# Side-chain replacements in a nanobody against a DUF7344 protein

The target is a DUF7344 domain-containing protein from Natronorubrum texcoconense.

Target sequence: MIRHDATVVSMANTALPFKSPPEPELLARYQRILDCLDSLSGAVPVDRLADELLALEPAADVERIRIRLHHSDLPRLEDTGVLSYDRTRRHVRLLE

Starting nanobody, numbered sequentially: QVQLQESGGGLVQAGGSLRLSCAASGNIRSNDEMGWYRQAPGKEREFVAAIISGRLTLYADSVKGRFTISRDNAKNTVYLQMNSLKPEDTAVYYCASDFGRYWGQGTQVTVSS

Co-folded model of the target and the binder:
């Protein structure tokens, strides 16, 4: 058997509320966020995540990235079950 | 350059199941987004499911609870398990990657009543 872990870890019943295809830019942004978190491991401060994302987003403003993460991206991703977000401490952690 | 090859389509009775496979080759990373779209005759292509970073799964409301996307990262292969199929699921199913940048040739799924 050459199968490796192709396991879906999403909480499928809480997936993002899309009725039509999500915009490619939104999905690409989620991929970047998850990839960065995967490479950093543990509880990651939002400021550190924002700095990593700044290097990947042309013409980005790091403060705009922080605001978007805190108010939109991380809460929405948390609703899917892929990560947990401590809004008070502003730390994010991938879930298994 | 990425090549996507679908397989597993066919004719099935309503209530039945099919499993689609999509093998990706070429310049694709194991965590790159892969997903499924479908197009019925006379309709626009619509999103079905995607898996992002090997972790986040997304489903269209019309298939949630019936379809499951999964990925074998070692093979760069994505699967779509389709259960409780309905005639409305009849369509050509396309594998896509990199958020619609690359597409396969499509595989026909026909659900008879």
């Amino acid at each position: 058997m050459i199968r490796h872990d192709a396991t879906v870890v999403s909480m499928a019943n809480t997936a993002l509320p899309f009725k039509s295809p999500p915009e490619p830019e939104l999905l690409a942004r989620y991929q970047r966020i998850l990839d960065c978190l995967d490479s950093l491991s543990g509880a990651v401060p939002v400021d550190r995540l924002a700095d990593e994302l700044l290097a990947l987003e042309p013409a980005a403003d790091v403060e705009r990235i922080r605001i978007r993460l805190h108010h939109s991206d991380l809460p929405r991703l948390e609703d899917t079950g892929v990560l947990s977000y401590d809004r008070t401490r502003r730390h994010v952690r991938l879930l298994e | 350059q990425v090549q996507l090859q679908e397989s597993g389509g066919g004719l099935v009775q309503a209530g039945g199941s099919l499993r689609l496979s999509c093998a990706a080759s070429g310049n694709i990373r194991s965590n790159d987004e892969m997903g499924w779209y479908r197009q019925a005759p006379g309709k626009e292509r619509e999103f079905v499911a995607a898996i992002i970073s090997g972790r986040l799964t997304l489903y269209a409301d019309s298939v949630k609870g019936r379809f499951t996307i999964s990925r074998d990262n070692a093979k760069n292969t994505v699967y779509l398990q389709m259960n409780s199929l309905k005639p409305e699921d009849t369509a050509v199913y396309y594998c896509a990657s990199d958020f619609g940048r690359y597409w396969g040739q499509g595989t026909q799924v026909t659900v008879s009543s």

All structures and binding effects described here were predicted by computation, and none was measured.

## Round 1: Arg55Tyr

Arg55Tyr, in CDR2, gave a poorer predicted binder, so the starting design remained the reference. The arginine had formed a salt bridge with target Asp38, lain against Val82 and Leu94, and hydrogen-bonded to the Leu95 backbone. The variant could not be placed reliably, perhaps because tyrosine lacks arginine's charge and flexible reach.

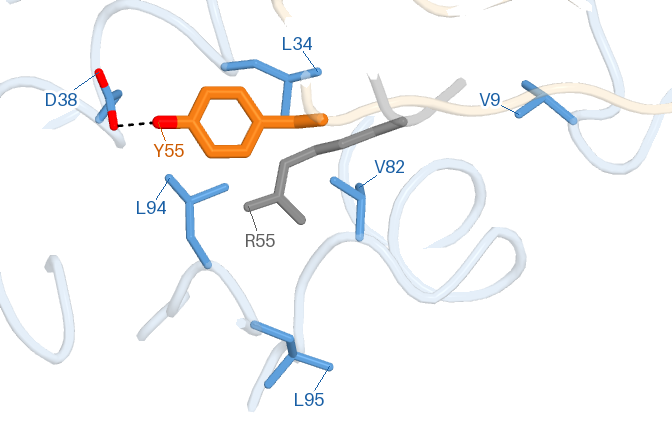
Arg55Tyr near target Asp38, Val82, Leu94 and Leu95, with the old side chain gray, the new one orange and target residues blue. Each close-up shows one of several predicted models, with close polar atoms joined by dashes; only those that persist from model to model count as bonds in the text.

## Round 2: Ser53Asn

With Ser53Asn in CDR2, computed binding went up, and the variant became the reference. Serine had touched target Leu34 and hydrogen-bonded to Asp35 and the Gln31 backbone. Asparagine gave up that backbone bond, kept the rest and added a hydrogen bond to Asp38. Its longer amide probably suited the neighboring acids.

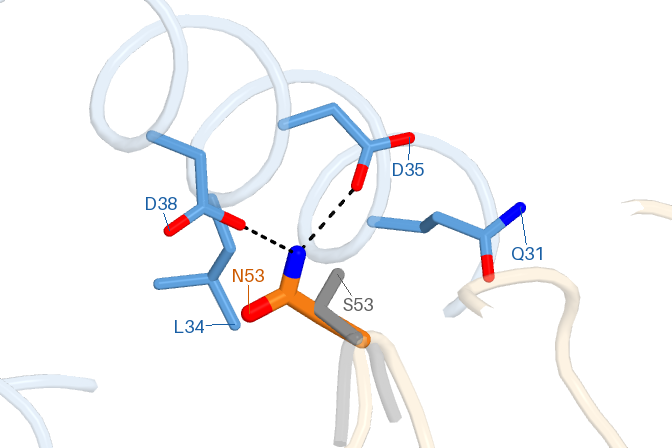
Ser53Asn with target Gln31, Leu34, Asp35 and Asp38.

## Round 3: Asn53Tyr

Asn53Tyr was computed to be strongly unfavorable and was dropped. No dependable binding arrangement emerged. A bulky ring presumably could not reproduce the compact amide's hydrogen bonds to target Asp35 and Asp38.

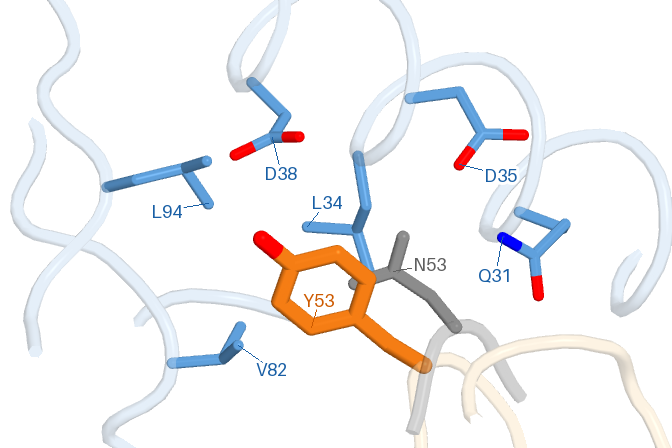
Asn53Tyr beside target Leu34, Asp35 and Asp38.

## Round 4: Phe99Gly

Phe99Gly, in CDR3, made a better predicted binder and was carried forward. Phenylalanine had rested on target Leu27, Ala28 and Gln31, whereas glycine only grazed Pro24, Glu25 and Ala28. The nanobody shifted: its Glu33 settled against target Leu27 and Gln31, and its framework Tyr37 against Pro24, while its Leu56 left Tyr30 and Val82. Removing the ring may have allowed a better overall fit.

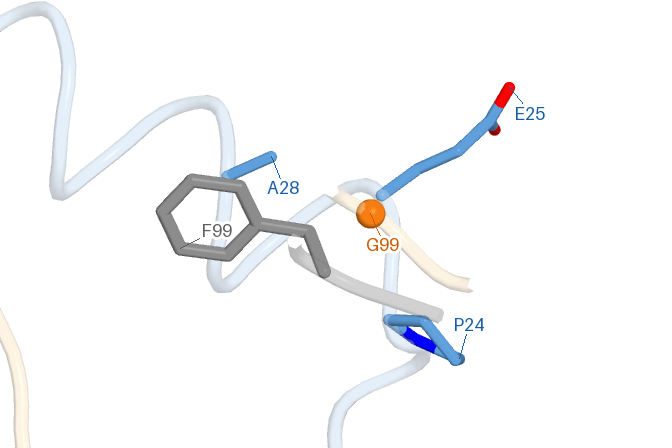
Phe99Gly near target Pro24, Glu25 and Ala28, with the old binder laid onto the new pose.

## Round 5: Arg55Ser/Leu56Ile

Computed binding fell sharply with Arg55Ser/Leu56Ile, which was discarded. The model found no convincing placement. Serine could not supply the salt bridge to target Asp38, and isoleucine reshaped a CDR2 side chain that had lain against target Leu34 and Thr80. Round 1 made the lost arginine a plausible cause, but the replacements were not separated.

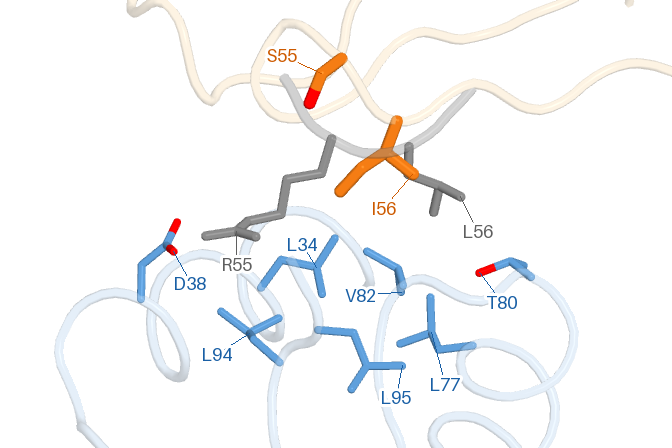
Arg55Ser/Leu56Ile laid onto the earlier pose, near target Leu34, Asp38, Thr80 and Leu94.

## Round 6: Glu33His

Glu33His, in CDR1, was less likely to bind, by the model, and the reference stood. Like glutamate, histidine touched target Leu27 and made a backbone hydrogen bond to Gln31. It also reached Ala28 and traded packing on Gln31 for another hydrogen bond.

As the binder shifted, its Asn31 gained a hydrogen bond to target Asp35. However, binder Tyr37 left target Pro24, binder Phe47 left Leu27, and binder Asn53 lost a backbone bond to Gln31 that was present in the reference. These losses may have outweighed the gains.

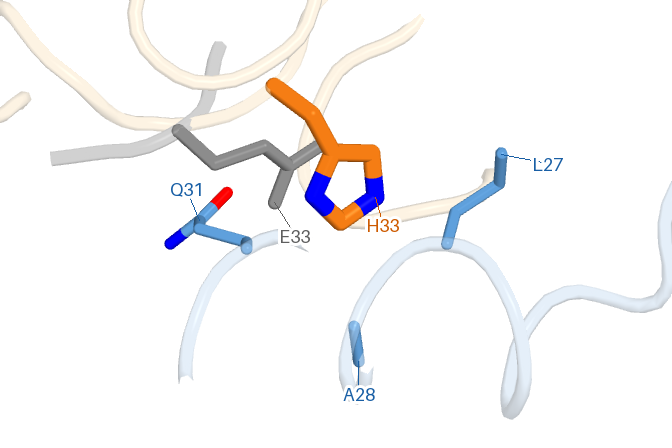
Glu33His with target Leu27, Ala28 and Gln31.

## Round 7: Glu33Asp/Asn53Gly

Glu33Asp/Asn53Gly produced a much poorer predicted binder and was not kept. Aspartate retained the Leu27 contact and backbone bond on the target but no longer packed against Gln31. Glycine gave up target Leu34, Asp35 and Asp38 and only brushed Gln31, while a shift took binder Phe47 off target Leu27. Either shortening could have contributed.

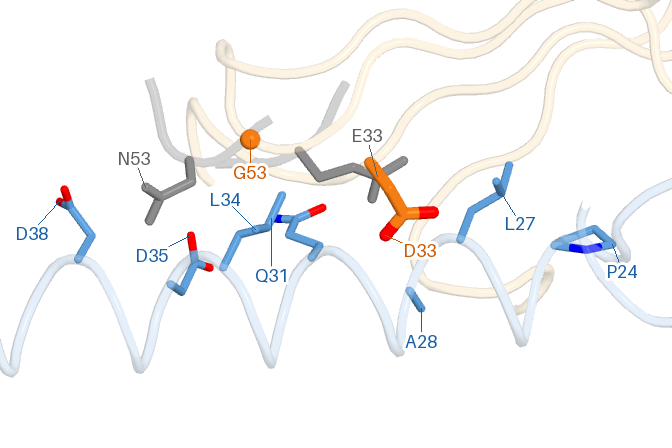
Glu33Asp/Asn53Gly with target Leu27, Gln31, Leu34, Asp35 and Asp38.

## Round 8: Glu33Ser

Glu33Ser lowered computed binding steeply, leaving the reference unchanged. The backbone bond to target Gln31 survived, but packing against Leu27 and Gln31 disappeared, and the binder's framework Trp103 moved off target Pro24. Glutamate's value here seemed to lie in its length and shape, since it had formed no salt bridge.

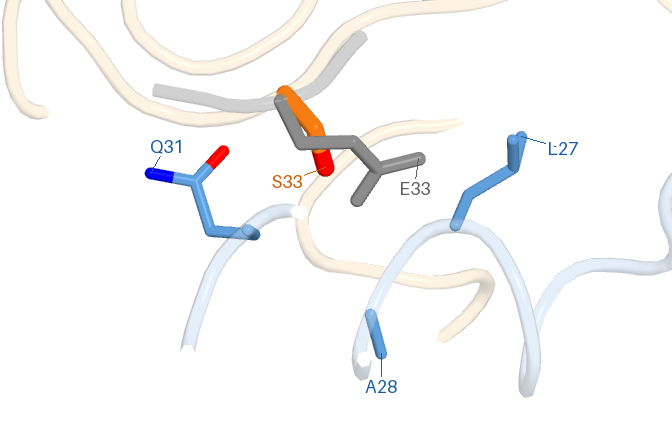
Glu33Ser beside target Leu27, Ala28 and Gln31.

## Round 9: Asp32Glu/Ile52Val

Asp32Glu/Ile52Val was computed to be favorable and became the reference. In CDR1, either acid at position 32 barely reached target Gln31. In CDR2, valine kept isoleucine's contacts with target Tyr30 and Gln31 but lost Leu27, which binder Phe47 also left. These contacts did not explain the gain, and neither replacement was tested alone.

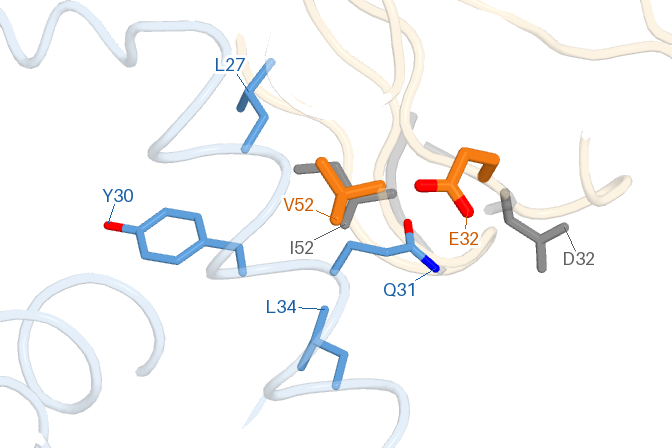
Asp32Glu/Ile52Val with target Leu27, Tyr30 and Gln31.

## Round 10: Gly54Asn/Thr57Phe

Gly54Asn/Thr57Phe made the nanobody more likely to bind, by the model, and both replacements were retained. Neither CDR2 position had a persistent target contact before or after. An effect on loop shape was possible, but the contacts offered no explanation.

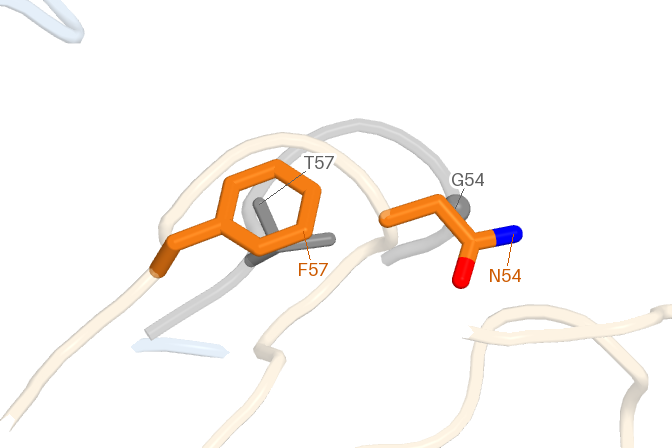
Gly54Asn/Thr57Phe, with no target residue close enough to be drawn.

## Round 11: Asn53Val

Computed binding went down with Asn53Val, so asparagine stayed. Valine kept the backbone bond to target Gln31 and packed against Gln31 and Leu34, but could not hydrogen-bond to Asp35 or Asp38.

In the shifted complex, binder Arg55 bonded to the target's Leu95 backbone and binder Leu56 reached Val82. Binder Val52 lost Leu27, a target contact it had regained in the reference. The new nonpolar packing apparently did not compensate for the missing bonds to the acids.

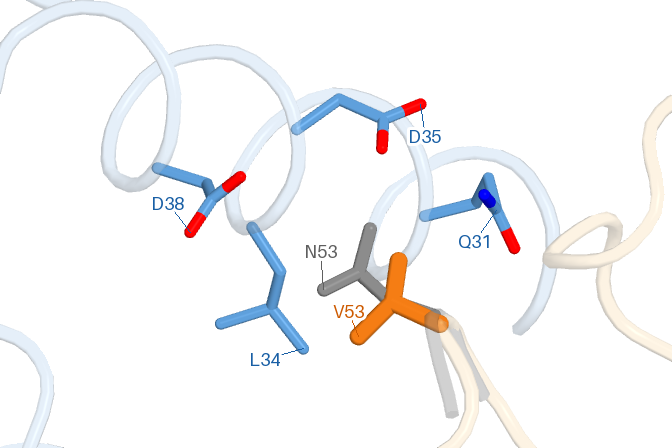
Asn53Val with target Gln31, Leu34, Asp35 and Asp38.

## Round 12: Val52Leu/Leu58Pro

Val52Leu/Leu58Pro was a far poorer predicted binder and was set aside. Its position on the target was uncertain. Val52 had fitted against target Leu27, Tyr30 and Gln31, while Leu58, also in CDR2, had only skimmed Leu27 and Thr80. The larger leucine might have crowded the target, or proline might have distorted the binder's backbone.

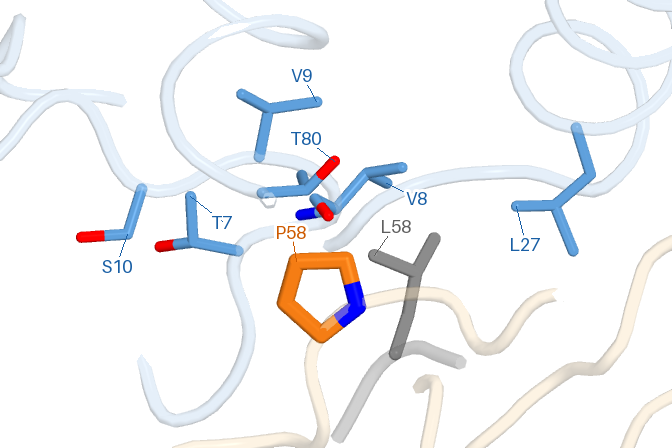
Leu58Pro laid onto the earlier pose, near target Val8, Val9, Leu27 and Thr80.

## Round 13: Leu58Asp

Leu58Asp was computed to be highly unfavorable, and leucine was kept. The variant had no reliable placement, although leucine's contacts with target Leu27 and Thr80 had been marginal. A charge may have been costly in these largely nonpolar surroundings, but direct contacts alone did not account for so large a drop.

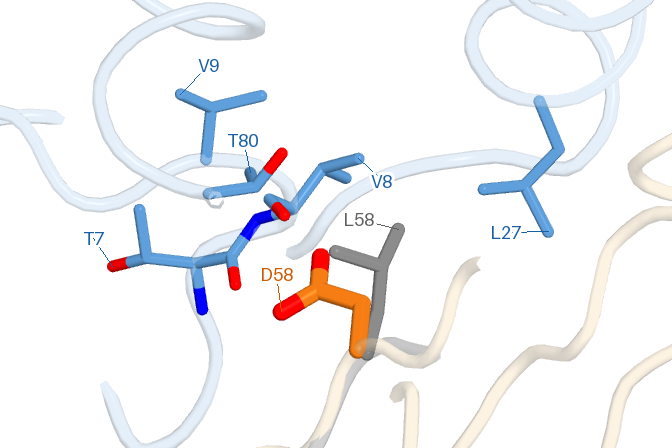
Leu58Asp laid onto the earlier pose, near target Val8, Val9, Leu27 and Thr80.

## Round 14: Ala50Lys/Gly100Glu

Ala50Lys/Gly100Glu was much less likely to bind, by the model, and was not adopted. Ala50 in CDR2 had sat against target Leu27, and Gly100 in CDR3 had grazed Pro24. The variant bound in a different orientation, with lysine against target Pro21 and glutamate barely reaching it. The original arrangement may have lacked room for one or both long, charged side chains.

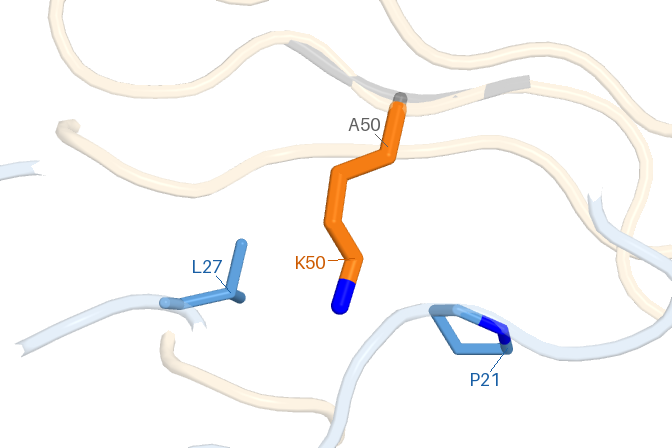
Ala50Lys with target Pro21 and Leu27, with the old binder laid onto the new pose.

## Round 15: Gly35Gln/Gly99Asn

Gly35Gln/Gly99Asn reduced computed binding, so both glycines stayed. They had hardly touched the target, whereas glutamine in CDR1 packed against target Leu27 and asparagine against Pro24 and Ala28. However, the binder moved and its Glu33 lost packing on target Leu27, Ala28 and Gln31. Added bulk may have displaced a more useful contact, consistent with round 4, though neither replacement was isolated.

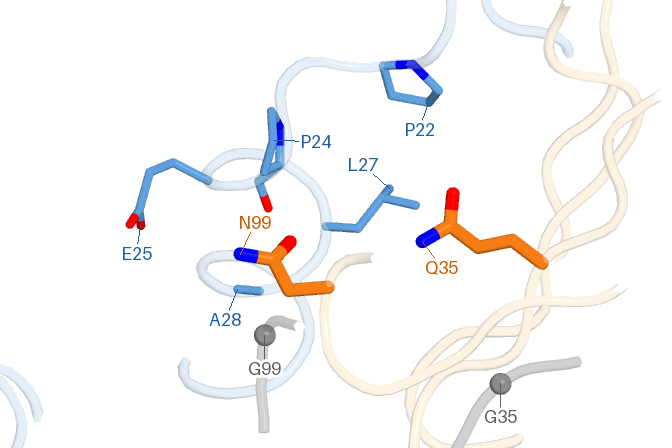
Gly35Gln/Gly99Asn with target Pro24, Glu25, Leu27 and Ala28.

## Round 16: Leu58Val

Leu58Val yielded a poorer predicted binder and was not carried forward. Valine lost leucine's faint contacts with target Leu27 and Thr80, and a shift brought binder Leu56 onto target Val82 while taking binder Arg55 off it. Together with round 13, this suggested that position 58 helped seat CDR2 through both its length and its nonpolar character.

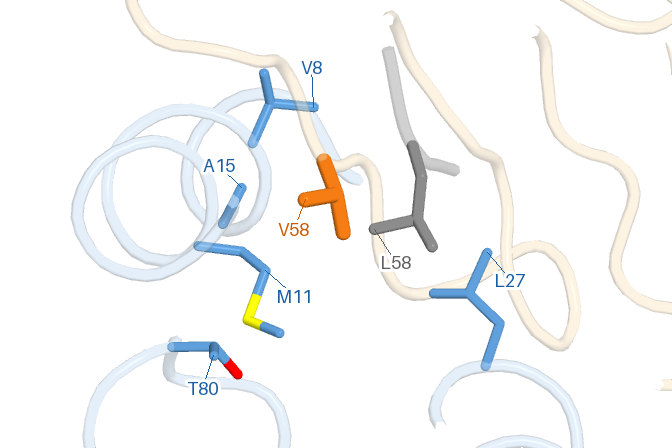
Leu58Val near target Val8, Met11, Leu27 and Thr80.

## The resulting design

The best design was the reference from round 10, carrying Asp32Glu/Ile52Val/Ser53Asn/Gly54Asn/Thr57Phe/Phe99Gly. It was a far better predicted binder than the start, with a confidently modelled interface.

Final sequence: QVQLQESGGGLVQAGGSLRLSCAASGNIRSNEEMGWYRQAPGKEREFVAAIVNNRLFLYADSVKGRFTISRDNAKNTVYLQMNSLKPEDTAVYYCASDGGRYWGQGTQVTVSS

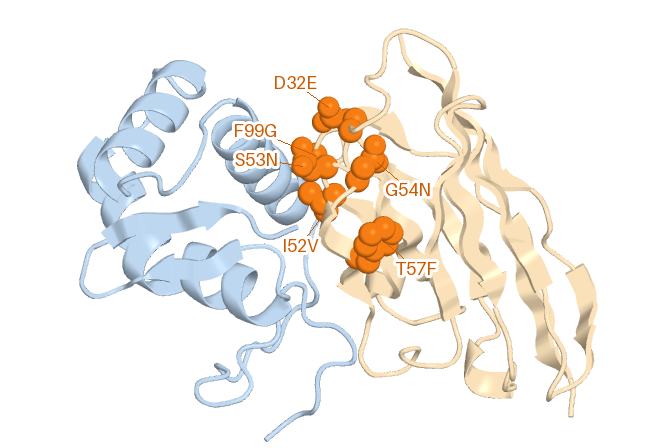
The whole final complex, with the target pale blue, the binder pale orange and side chains that differ from the start as orange spheres.

## What the predictions favored

The modelled interface centered on the target's helical surface from Pro24 to Asp38. At its acidic end, the predictions favored positive charge and compact hydrogen-bond donors. Binder Arg55 paired with target Asp38 while lying against Val82 and Leu94, and binder Asn53 bonded to Asp35 and Asp38. Binder Arg29, never varied, paired with target Asp35.

Around target Leu27, Tyr30 and Gln31, the favored design used small nonpolar binder residues, Ala50 and Val52, together with the long side chain of Glu33. Binder Leu56 covered target Leu34 and Thr80, and leucine was preferred at position 58 despite its sparse contacts. The untested framework residues Tyr37 and Trp103 met target Pro24, Phe47 met Pro22, and Arg45 paired with Glu23.

The predictions argued against replacing binder Arg55 with the uncharged residues tried, putting a ring or nonpolar side chain at 53, shortening Glu33 or exchanging it for histidine, and making 58 shorter or acidic. Glycine was preferred to phenylalanine at 99. Paired replacements that enlarged binder positions 35 and 99, or 50 and 100, were also disfavored, suggesting that this face needs room to sit close to the target.